Fitting a minibinder to an IrrE-like domain from Varibaculum

A tryptophan on a loop is the most distinctive residue of this site, which also includes a methionine, a proline, two strand isoleucines and several aspartates. The target is an IrrE N-terminal-like domain-containing protein from Varibaculum, and the binder is a 79-residue minibinder. Every structure and binding effect here is a model's prediction, presumably a reasonable guess, and none was measured.

Target sequence: MIYPDWWEESPPSLESLTAWCEKHQVDLFMDVEMPGDWQGIYIDDLRAIYINRRTPASWLVPVLAHETFHAVARHDGHQAAPVEARIDEAVAQEIIDPEEYRFWETQYGWSTGGIASALNLPRWTVEAYRRKLAQTHPVTL

Starting binder: KYISPNGVEISPEHLPKVKKLEKIIKGLKKISKALIKEFKKEKSSKNKEKLLYLILTAKYLQHLPSWKIEAKEEEDARN

Backbone model:
Amino acid sequence: MIYPDWWEESPPSLESLTAWCEKHQVDLFMDVEMPGDWQGIYIDDLRAIYINRRTPASWLVPVLAHETFHAVARHDGHQAAPVEARIDEAVAQEIIDPEEYRFWETQYGWSTGGIASALNLPRWTVEAYRRKLAQTHPVTL
Amino acid sequence: KYISPNGVEISPEHLPKVKKLEKIIKGLKKISKALIKEFKKEKSSKNKEKLLYLILTAKYLQHLPSWKIEAKEEEDARN
């Protein structure tokens, strides 16, 4: 998987991801009228990231971070589930502080929704974080 | 047994429906490519906005027929 160069630096911010887009000549459009419940999308033919106007401001960092993976890889459209899952895991690793996650897990247990609400993050970031944990500590199904 | 491009095993009884959906998705990809071409040529901001929405709609519909994503969407909606 190709990683954006911001991934190895510090935890991303809206400011740093916006600067990344400018540096890599990726157009960024916020508050876009989009169909359905998509949070954002990268369209390679337009070299542009579009963020759904209904995406909460507190989720802009993980959503934009996710789309930069598509931008650096020059992906055309939605990728297969394994590719999307690996991107989600990489974003979650940078967005979610392990100590803060463990604190909220102690409070909410296995509630993905509760932990995501406490972290003020999209559910898919917590789901991806938990998938990565399960890979290092396998559970019997 | 038929394995779809997404790695989902498809029973023989569902295969005709899956092939029809794959043909529809191919058509949607051609439509989105044509819309992007018109978007790049368009100079009116109002018309560009309409074309963008059509492009986004075509991209969204290309995603919808996935069996795995349908199951995940139902789970996400419940939470």
């Amino acid at each position: 998987m190709i990683y954006p160069d911001w991934w190895e630096e510090s935890p991303p911010s809206l400011e740093s991801l916006t600067a990344w887009c400018e540096k890599h000549q990726v157009d960024l459009f916020m508050d876009v009228e989009m169909p359905g419940d998509w949070q954002g999308i990268y369209i390679d033919d337009l070299r542009a990231i579009y963020i759904n106007r209904r995406t909460p401001a507190s989720w802009l960092v993980p959503v934009l971070a996710h789309e930069t993976f598509h931008a650096v890889a020059r992906h055309d459209g939605h990728q297969a589930a394994p590719v999307e899952a690996r991107i989600d895991e990489a974003v979650a690793q940078e967005i979610i502080d392990p100590e803060e996650y463990r604190f909220w897990e102690t409070q909410y247990g296995w509630s993905t929704g509760g932990i995501a609400s406490a972290l003020n993050l999209p559910r898919w970031t917590v789901e991806a974080y938990r998938r990565k944990l399960a890979q290092t500590h396998p559970v019997t199904l | 047994k038929y394995i779809s491009p997404n790695g989902v095993e498809i029973s023989p009884e569902h295969l005709p429906k899956v092939k029809k959906l794959e043909k529809i998705i191919k058509g949607l990809k051609k439509i989105s490519k044509a819309l992007i071409k018109e978007f790049k040529k368009e100079k009116s901001s109002k018309n560009k906005e309409k074309l963008l929405y059509l492009i986004l709609t075509a991209k969204y519909l290309q995603h919808l027929p996935s069996w795995k994503i349908e199951a995940k969407e139902e789970e996400d909606a419940r939470n």

The binder's first helix lay against the target's Asp45 and Leu46, while its second ran past Tyr50, the loop from Glu33 to Trp38, and His78. Each variant carried binder mutations and was compared with the parent, the best design up to that point.

The first variant was H63N+N79D. The binder's His63 rested against the target's Trp38 and His78 and hydrogen-bonded to the latter, while Asn79 had no stable partner. The pair was predicted to impair binding. Asn63 kept only a contact with His78, so the lost hydrogen bond and tryptophan contact may have mattered.

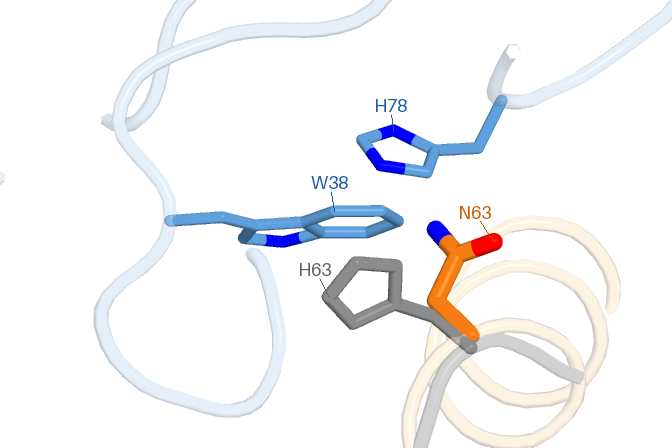
H63N beside the target's Trp38 and His78, with the old side chain gray, the new one orange and target residues blue. The close-ups each come from a single predicted structure, whose polar contacts are dashed; the text counts only contacts that most of the models share.

In I55V+Y60V, the original isoleucine grazed the target's Ile43, and the tyrosine lay on Gly36 and Trp38. Predicted binding hardly changed. The pose shifted and Val60 met the target's Pro35 and Trp38, suggesting that a smaller nonpolar group could also serve here.

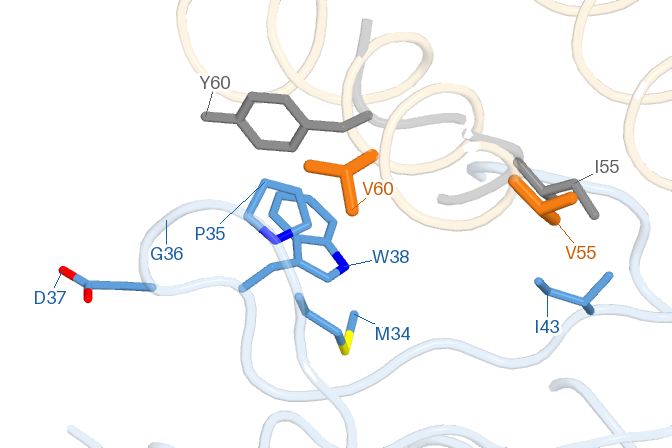
Y60V and I55V with target residues Met34 to Trp38 and Ile43.

K29R+K59L replaced two lysines. Lys29 had no lasting contact, whereas Lys59 lay across the target's Trp38 and Ile41 and formed a salt bridge with Asp76. This variant was predicted to improve binding and became the parent. Leu59 added the target's Ile43 to its nonpolar neighbors, and Arg29 took over the bridge to Asp76. Leucine probably suited the greasy patch better, though the two effects were not separated.

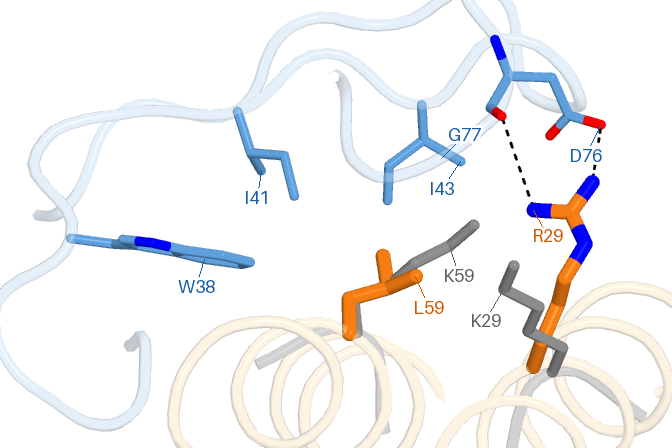
K59L and K29R with the target's Trp38, Ile41, Ile43 and Asp76.

Next came N6D+K33R+L59V. Asn6 brushed the target's Ala80 and Ala81, Lys33 bridged Asp45 and Asp76, and Leu59 covered Trp38 and both isoleucines. Together they were predicted to impair binding. Asp6 touched Ala80, Arg33 held only Asp76, and Val59 reached only Trp38, as though too short for the strand.

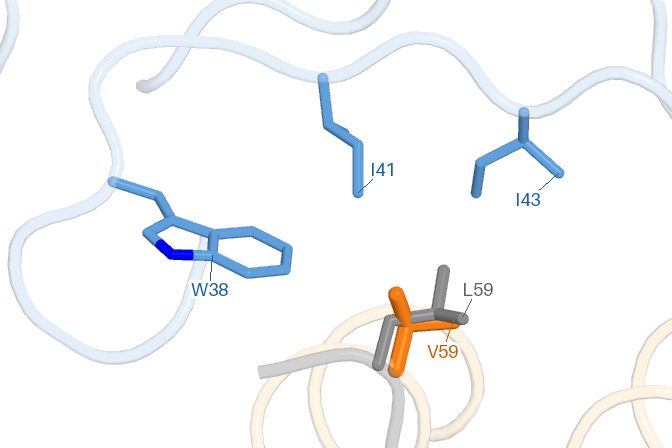
L59V against the target's Trp38, Ile41 and Ile43.

R29Q+K40Q+L56Q altered the arginine paired with the target's Asp76, a lysine that touched Leu46 and hydrogen-bonded to the Asp45 backbone, and a leucine seated on Met34 and Pro35. The combination was predicted to impair binding severely. No reliable pose emerged, so blaming the lost charges or a polar amide on a nonpolar surface remains guesswork.

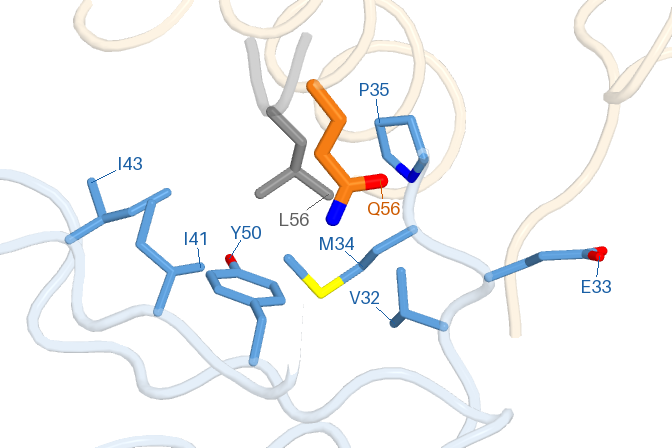
L56Q among target residues including Met34 and Pro35.

S4T+E70D changed a loop serine and a second-helix glutamate, neither in regular contact with the target. Binding was predicted to stay about the same, and the replacements found no partners either.

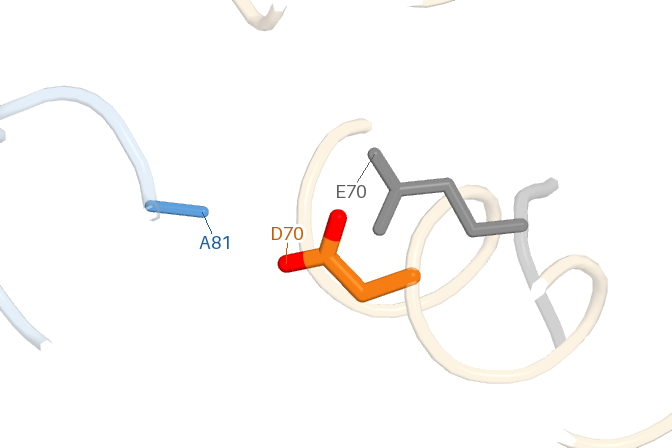
E70D near the target's Ala81.

P65L+W67R+E70D involved three second-helix residues, none with a steady hold on the target. The set was predicted to improve binding and was adopted as the parent. Asp70 hydrogen-bonded to the target's His78, and the binder's Ser66 replaced His63 against that ring. The binder's Tyr60 also gained Pro35 and a hydrogen bond to Asp37. Leu65 and Arg67 made no stable contacts, but E70D had done little in the previous variant, so they may have helped indirectly. Removing a proline, for instance, often regularizes a helix.

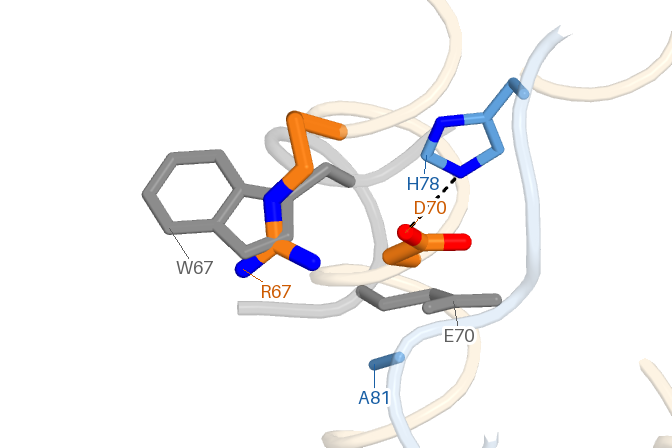
E70D and W67R with the target's His78 and Ala81, the old binder superimposed on the new pose.

In I55E+L59V+Y60P, Ile55 had skimmed the target's Ile43, Leu59 had covered the tryptophan and isoleucines, and Tyr60 had lined the loop from Pro35 to Trp38. These mutations were predicted to impair binding greatly, and the model could not place the binder with confidence. A mid-helix proline, a charge near nonpolar residues and a shorter side chain at 59 were all plausible causes.

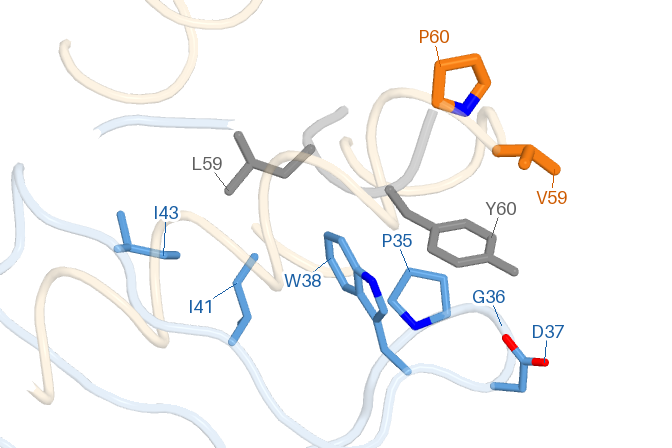
Y60P and L59V with the target's Pro35 to Trp38, Ile41 and Ile43, the variant superimposed on the parent's pose.

K33H+L56Q+S66Y replaced the lysine between the target's Asp45 and Asp76, the leucine on Met34 and Pro35, and the serine on His78. This was predicted to impair binding sharply. Gln56 and Tyr66 kept their neighbors, but His33 only grazed the aspartates. Histidine is short and mostly uncharged, and glutamine is a poor match for methionine and proline, so either could have contributed.

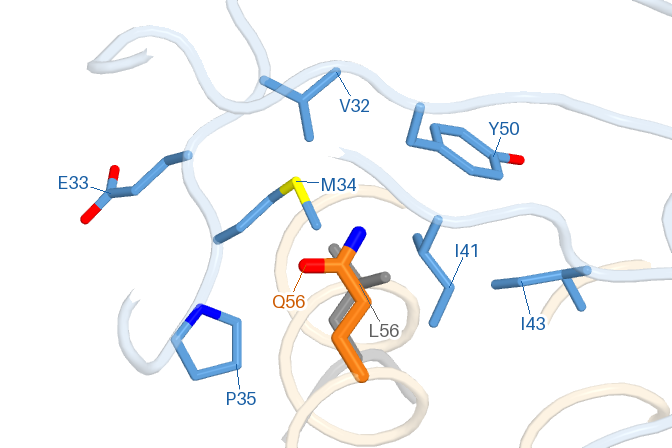
L56Q with the target's Val32 to Pro35 and nearby strand residues.

I36L+F39Y+I55M concerned residues around the target's Leu46. Ile36 touched it and Asp45, Phe39 leaned on it, and Ile55 lay at the edge of Ile43. Though conservative, the mutations were predicted to impair binding. The new side chains kept those neighbors, but the binder's Lys40 lost its backbone hydrogen bond and Leu59 lost the target's Ile41. Small changes of shape may have unsettled the fit.

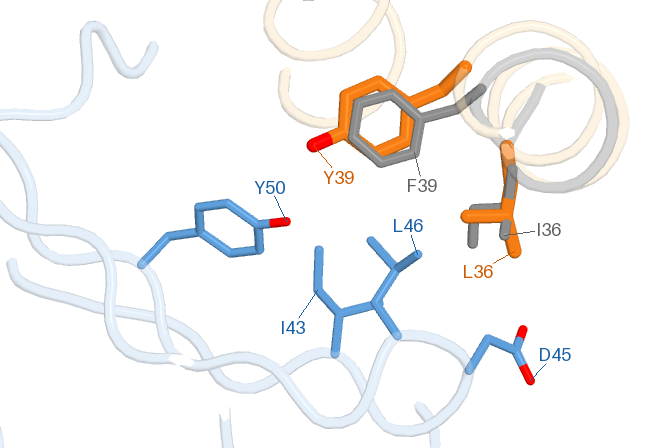
I36L and F39Y by the target's Ile43, Asp45, Leu46 and Tyr50.

With K50E+S66G, the lysine had no regular partner and the serine sat against the target's His78. The model predicted little effect on binding. Glu50 stayed free and Gly66 scarcely reached His78, implying that the serine contributed little.

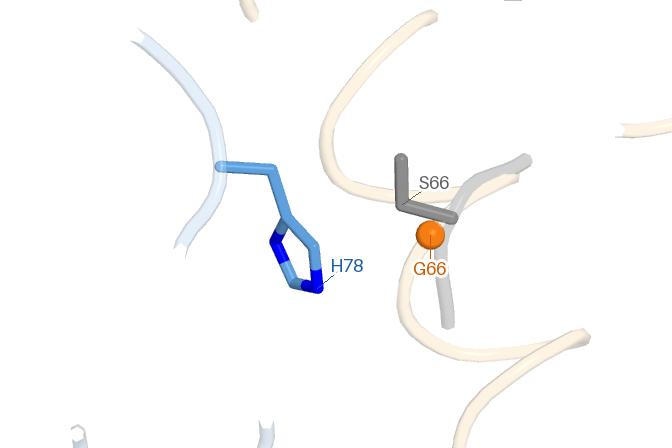
S66G next to the target's His78.

L52W+D70E changed the leucine on the target's Tyr50 and the aspartate bonded to His78. The pair was predicted to impair binding markedly. Glu70 kept the hydrogen bond, and Trp52 added the target's Val32 and Ile43, but the binder's Tyr53 lost Glu33, Met34 and Pro35. The bulky indole may have pried its neighbor off the loop.

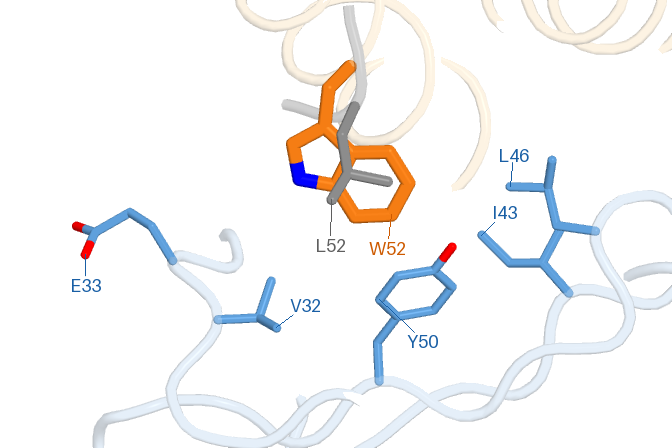
L52W with the target's Val32, Glu33, Ile43, Leu46 and Tyr50.

S66G+E75I combined the serine beside the target's His78 with a glutamate that had no stable contact. Predicted binding stayed level. Gly66 only brushed His78 and Ile75 found no partner. The binder's His63 bonded to His78 again and Asp70 reached Ala81, without evident benefit.

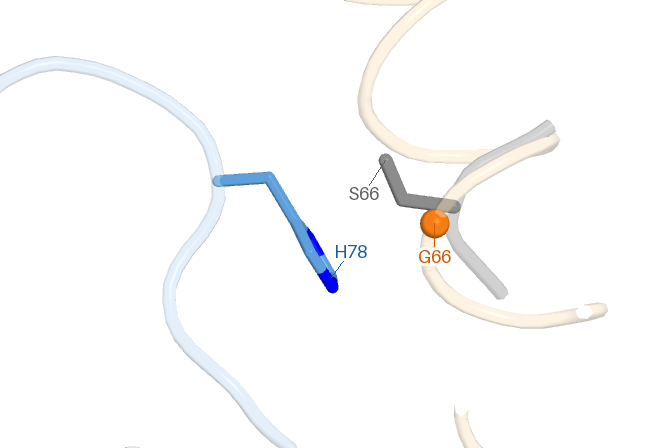
S66G and the target's His78.

Before L56P+T57S, the leucine rested on the target's Met34 and Pro35, and the threonine just reached Pro35. The variant was predicted to impair binding heavily. Pro56 touched Met34 and Tyr50 and Ser57 still grazed Pro35, while the binder's Tyr53 came away from Met34 and Pro35. Proline cannot donate a backbone hydrogen bond and probably distorted the helix.

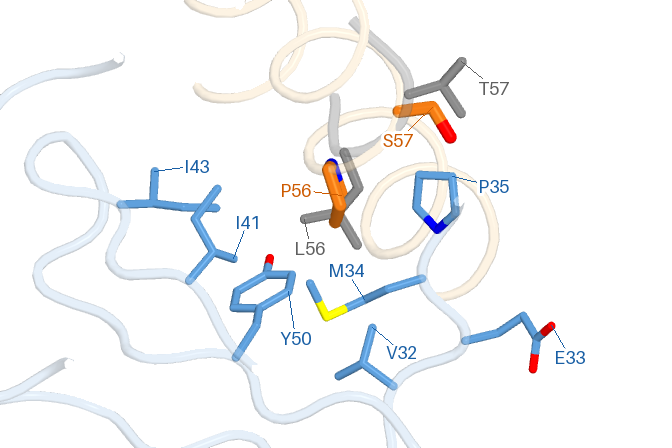
L56P and T57S facing target residues including Met34, Pro35 and Tyr50.

K40L+S66N replaced the lysine on the target's Leu46 and Asp45 backbone, along with the serine on His78. Neither a clear gain nor a clear loss in binding was predicted. Leu40 kept Leu46 and Asn66 kept His78, so the lysine's hydrogen bond appeared dispensable when a nonpolar contact remained.

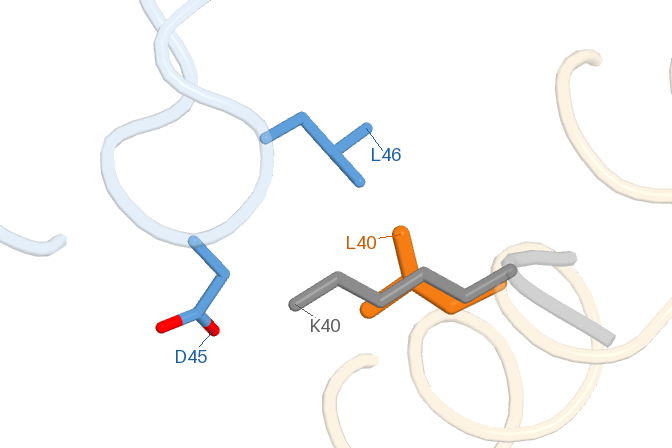
K40L with the target's Asp45 and Leu46.

R29W+K33R+Y53F changed both residues bridging to the target's Asp76, one of which also held Asp45, and the tyrosine over Glu33 to Pro35. The three were predicted to impair binding. Phe53 preserved the tyrosine's contacts, but Trp29 hardly reached Asp76 and Arg33 let go of Asp45. Weaker charge pairing was a possible cause, although the binder's Lys40 gained a bridge to Asp45.

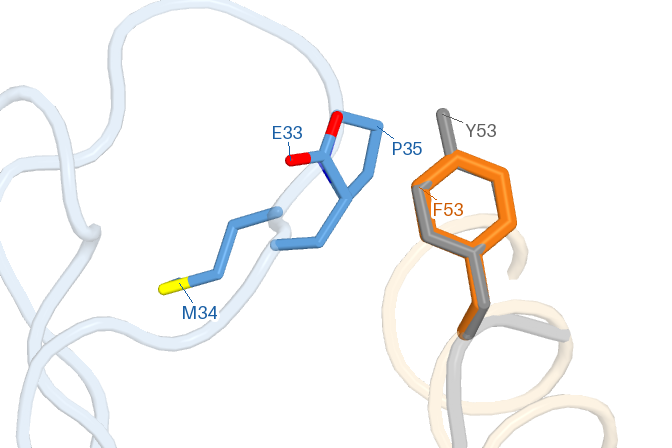
Y53F over the target's Glu33, Met34 and Pro35.

K33L+L52K exchanged residue types between the lysine at the target's two aspartates and the leucine on Tyr50. The swap was predicted to impair binding. Leu33 could form no salt bridge and only skimmed Asp45, while Lys52 still lay on Tyr50. Each probably suited its surroundings less well.

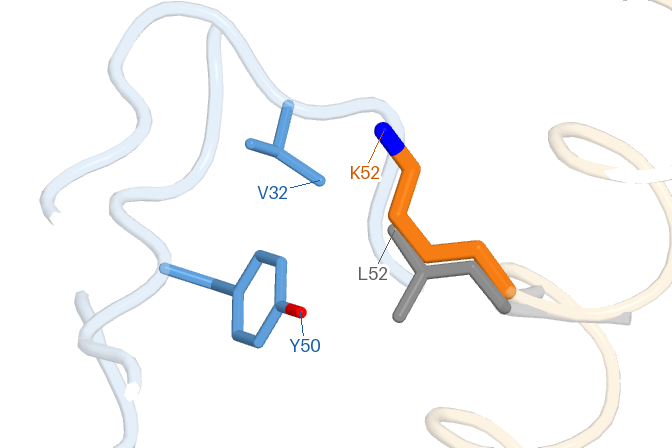
L52K near the target's Val32 and Tyr50.

In R29E+L59Y+R67E, Arg29 had paired with the target's Asp76, Leu59 had filled the patch by Trp38, and Arg67 had no steady partner. Binding was predicted to be roughly unchanged. Neither glutamate engaged the target, but Tyr59 kept the leucine's contacts, added Gly77 and hydrogen-bonded to Asp76. That may have offset the lost salt bridge.

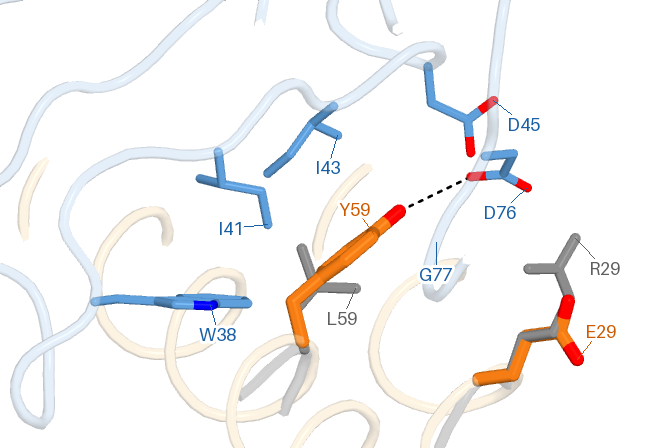
L59Y and R29E with the target's Trp38, Ile41, Ile43, Asp45, Asp76 and Gly77.

N6F+H63D replaced an asparagine at the fringe of the target's Ala80 and the histidine on Trp38. No appreciable change in binding was predicted. Phe6 settled against Ala80, and Asp63 kept Trp38 and hydrogen-bonded to His78. Both of those contacts had been lost with Asn63 in the starting design, which may explain the difference.

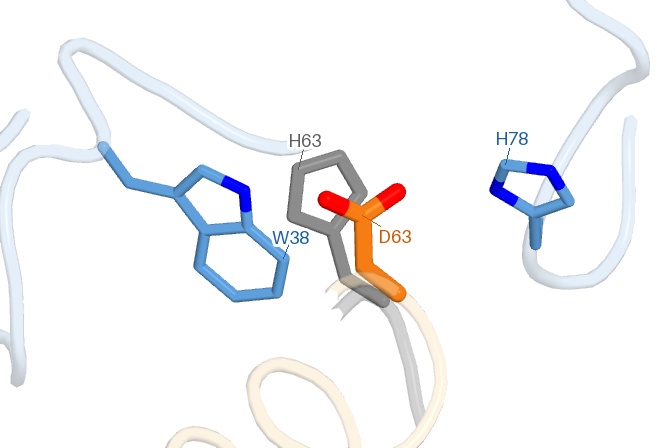
H63D with the target's Trp38 and His78.

The best design overall carried K29R+K59L+P65L+W67R+E70D. It was predicted to bind far better than the starting binder, with a confidently modelled interface.

Final binder: KYISPNGVEISPEHLPKVKKLEKIIKGLRKISKALIKEFKKEKSSKNKEKLLYLILTALYLQHLLSRKIDAKEEEDARN

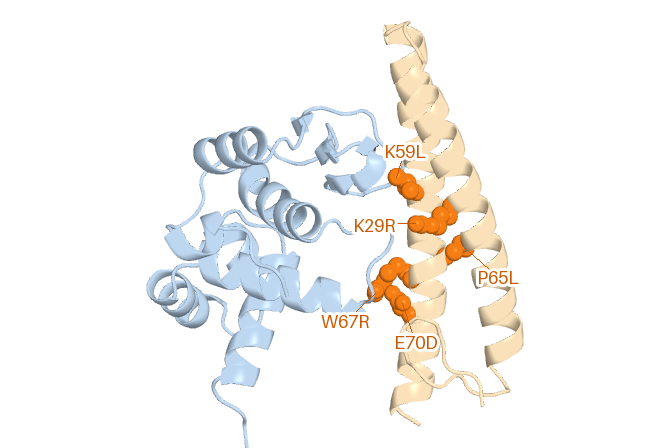
The final complex, with the target pale blue, the binder pale orange and side chains that differ from the start as orange spheres.

The predictions favor a binder that covers this target's nonpolar surface with an unbroken helix. Position 59 called for enough reach to span the target's Trp38, Ile41 and Ile43, which leucine and tyrosine had and valine lacked. Leucine at 56 and an aromatic ring at 53 covered Met34 and Pro35, leucine at 52 suited Tyr50, and Tyr60 lined the loop, though valine was tolerated there. On the binder's first helix, Ile36 and Phe39 seemed best left in place against the target's Leu46.

Around that core, the predictions favor lysine at 33 between the target's Asp45 and Asp76, a further partner for Asp76 such as Arg29, and a hydrogen bond to His78 such as that from Asp70. Binder positions 40 and 66 were more forgiving. They argue against proline in the second helix, glutamine at 56, tryptophan or lysine at 52, and replacing Lys33. Since every variant combined mutations, these preferences for individual positions remain inferences.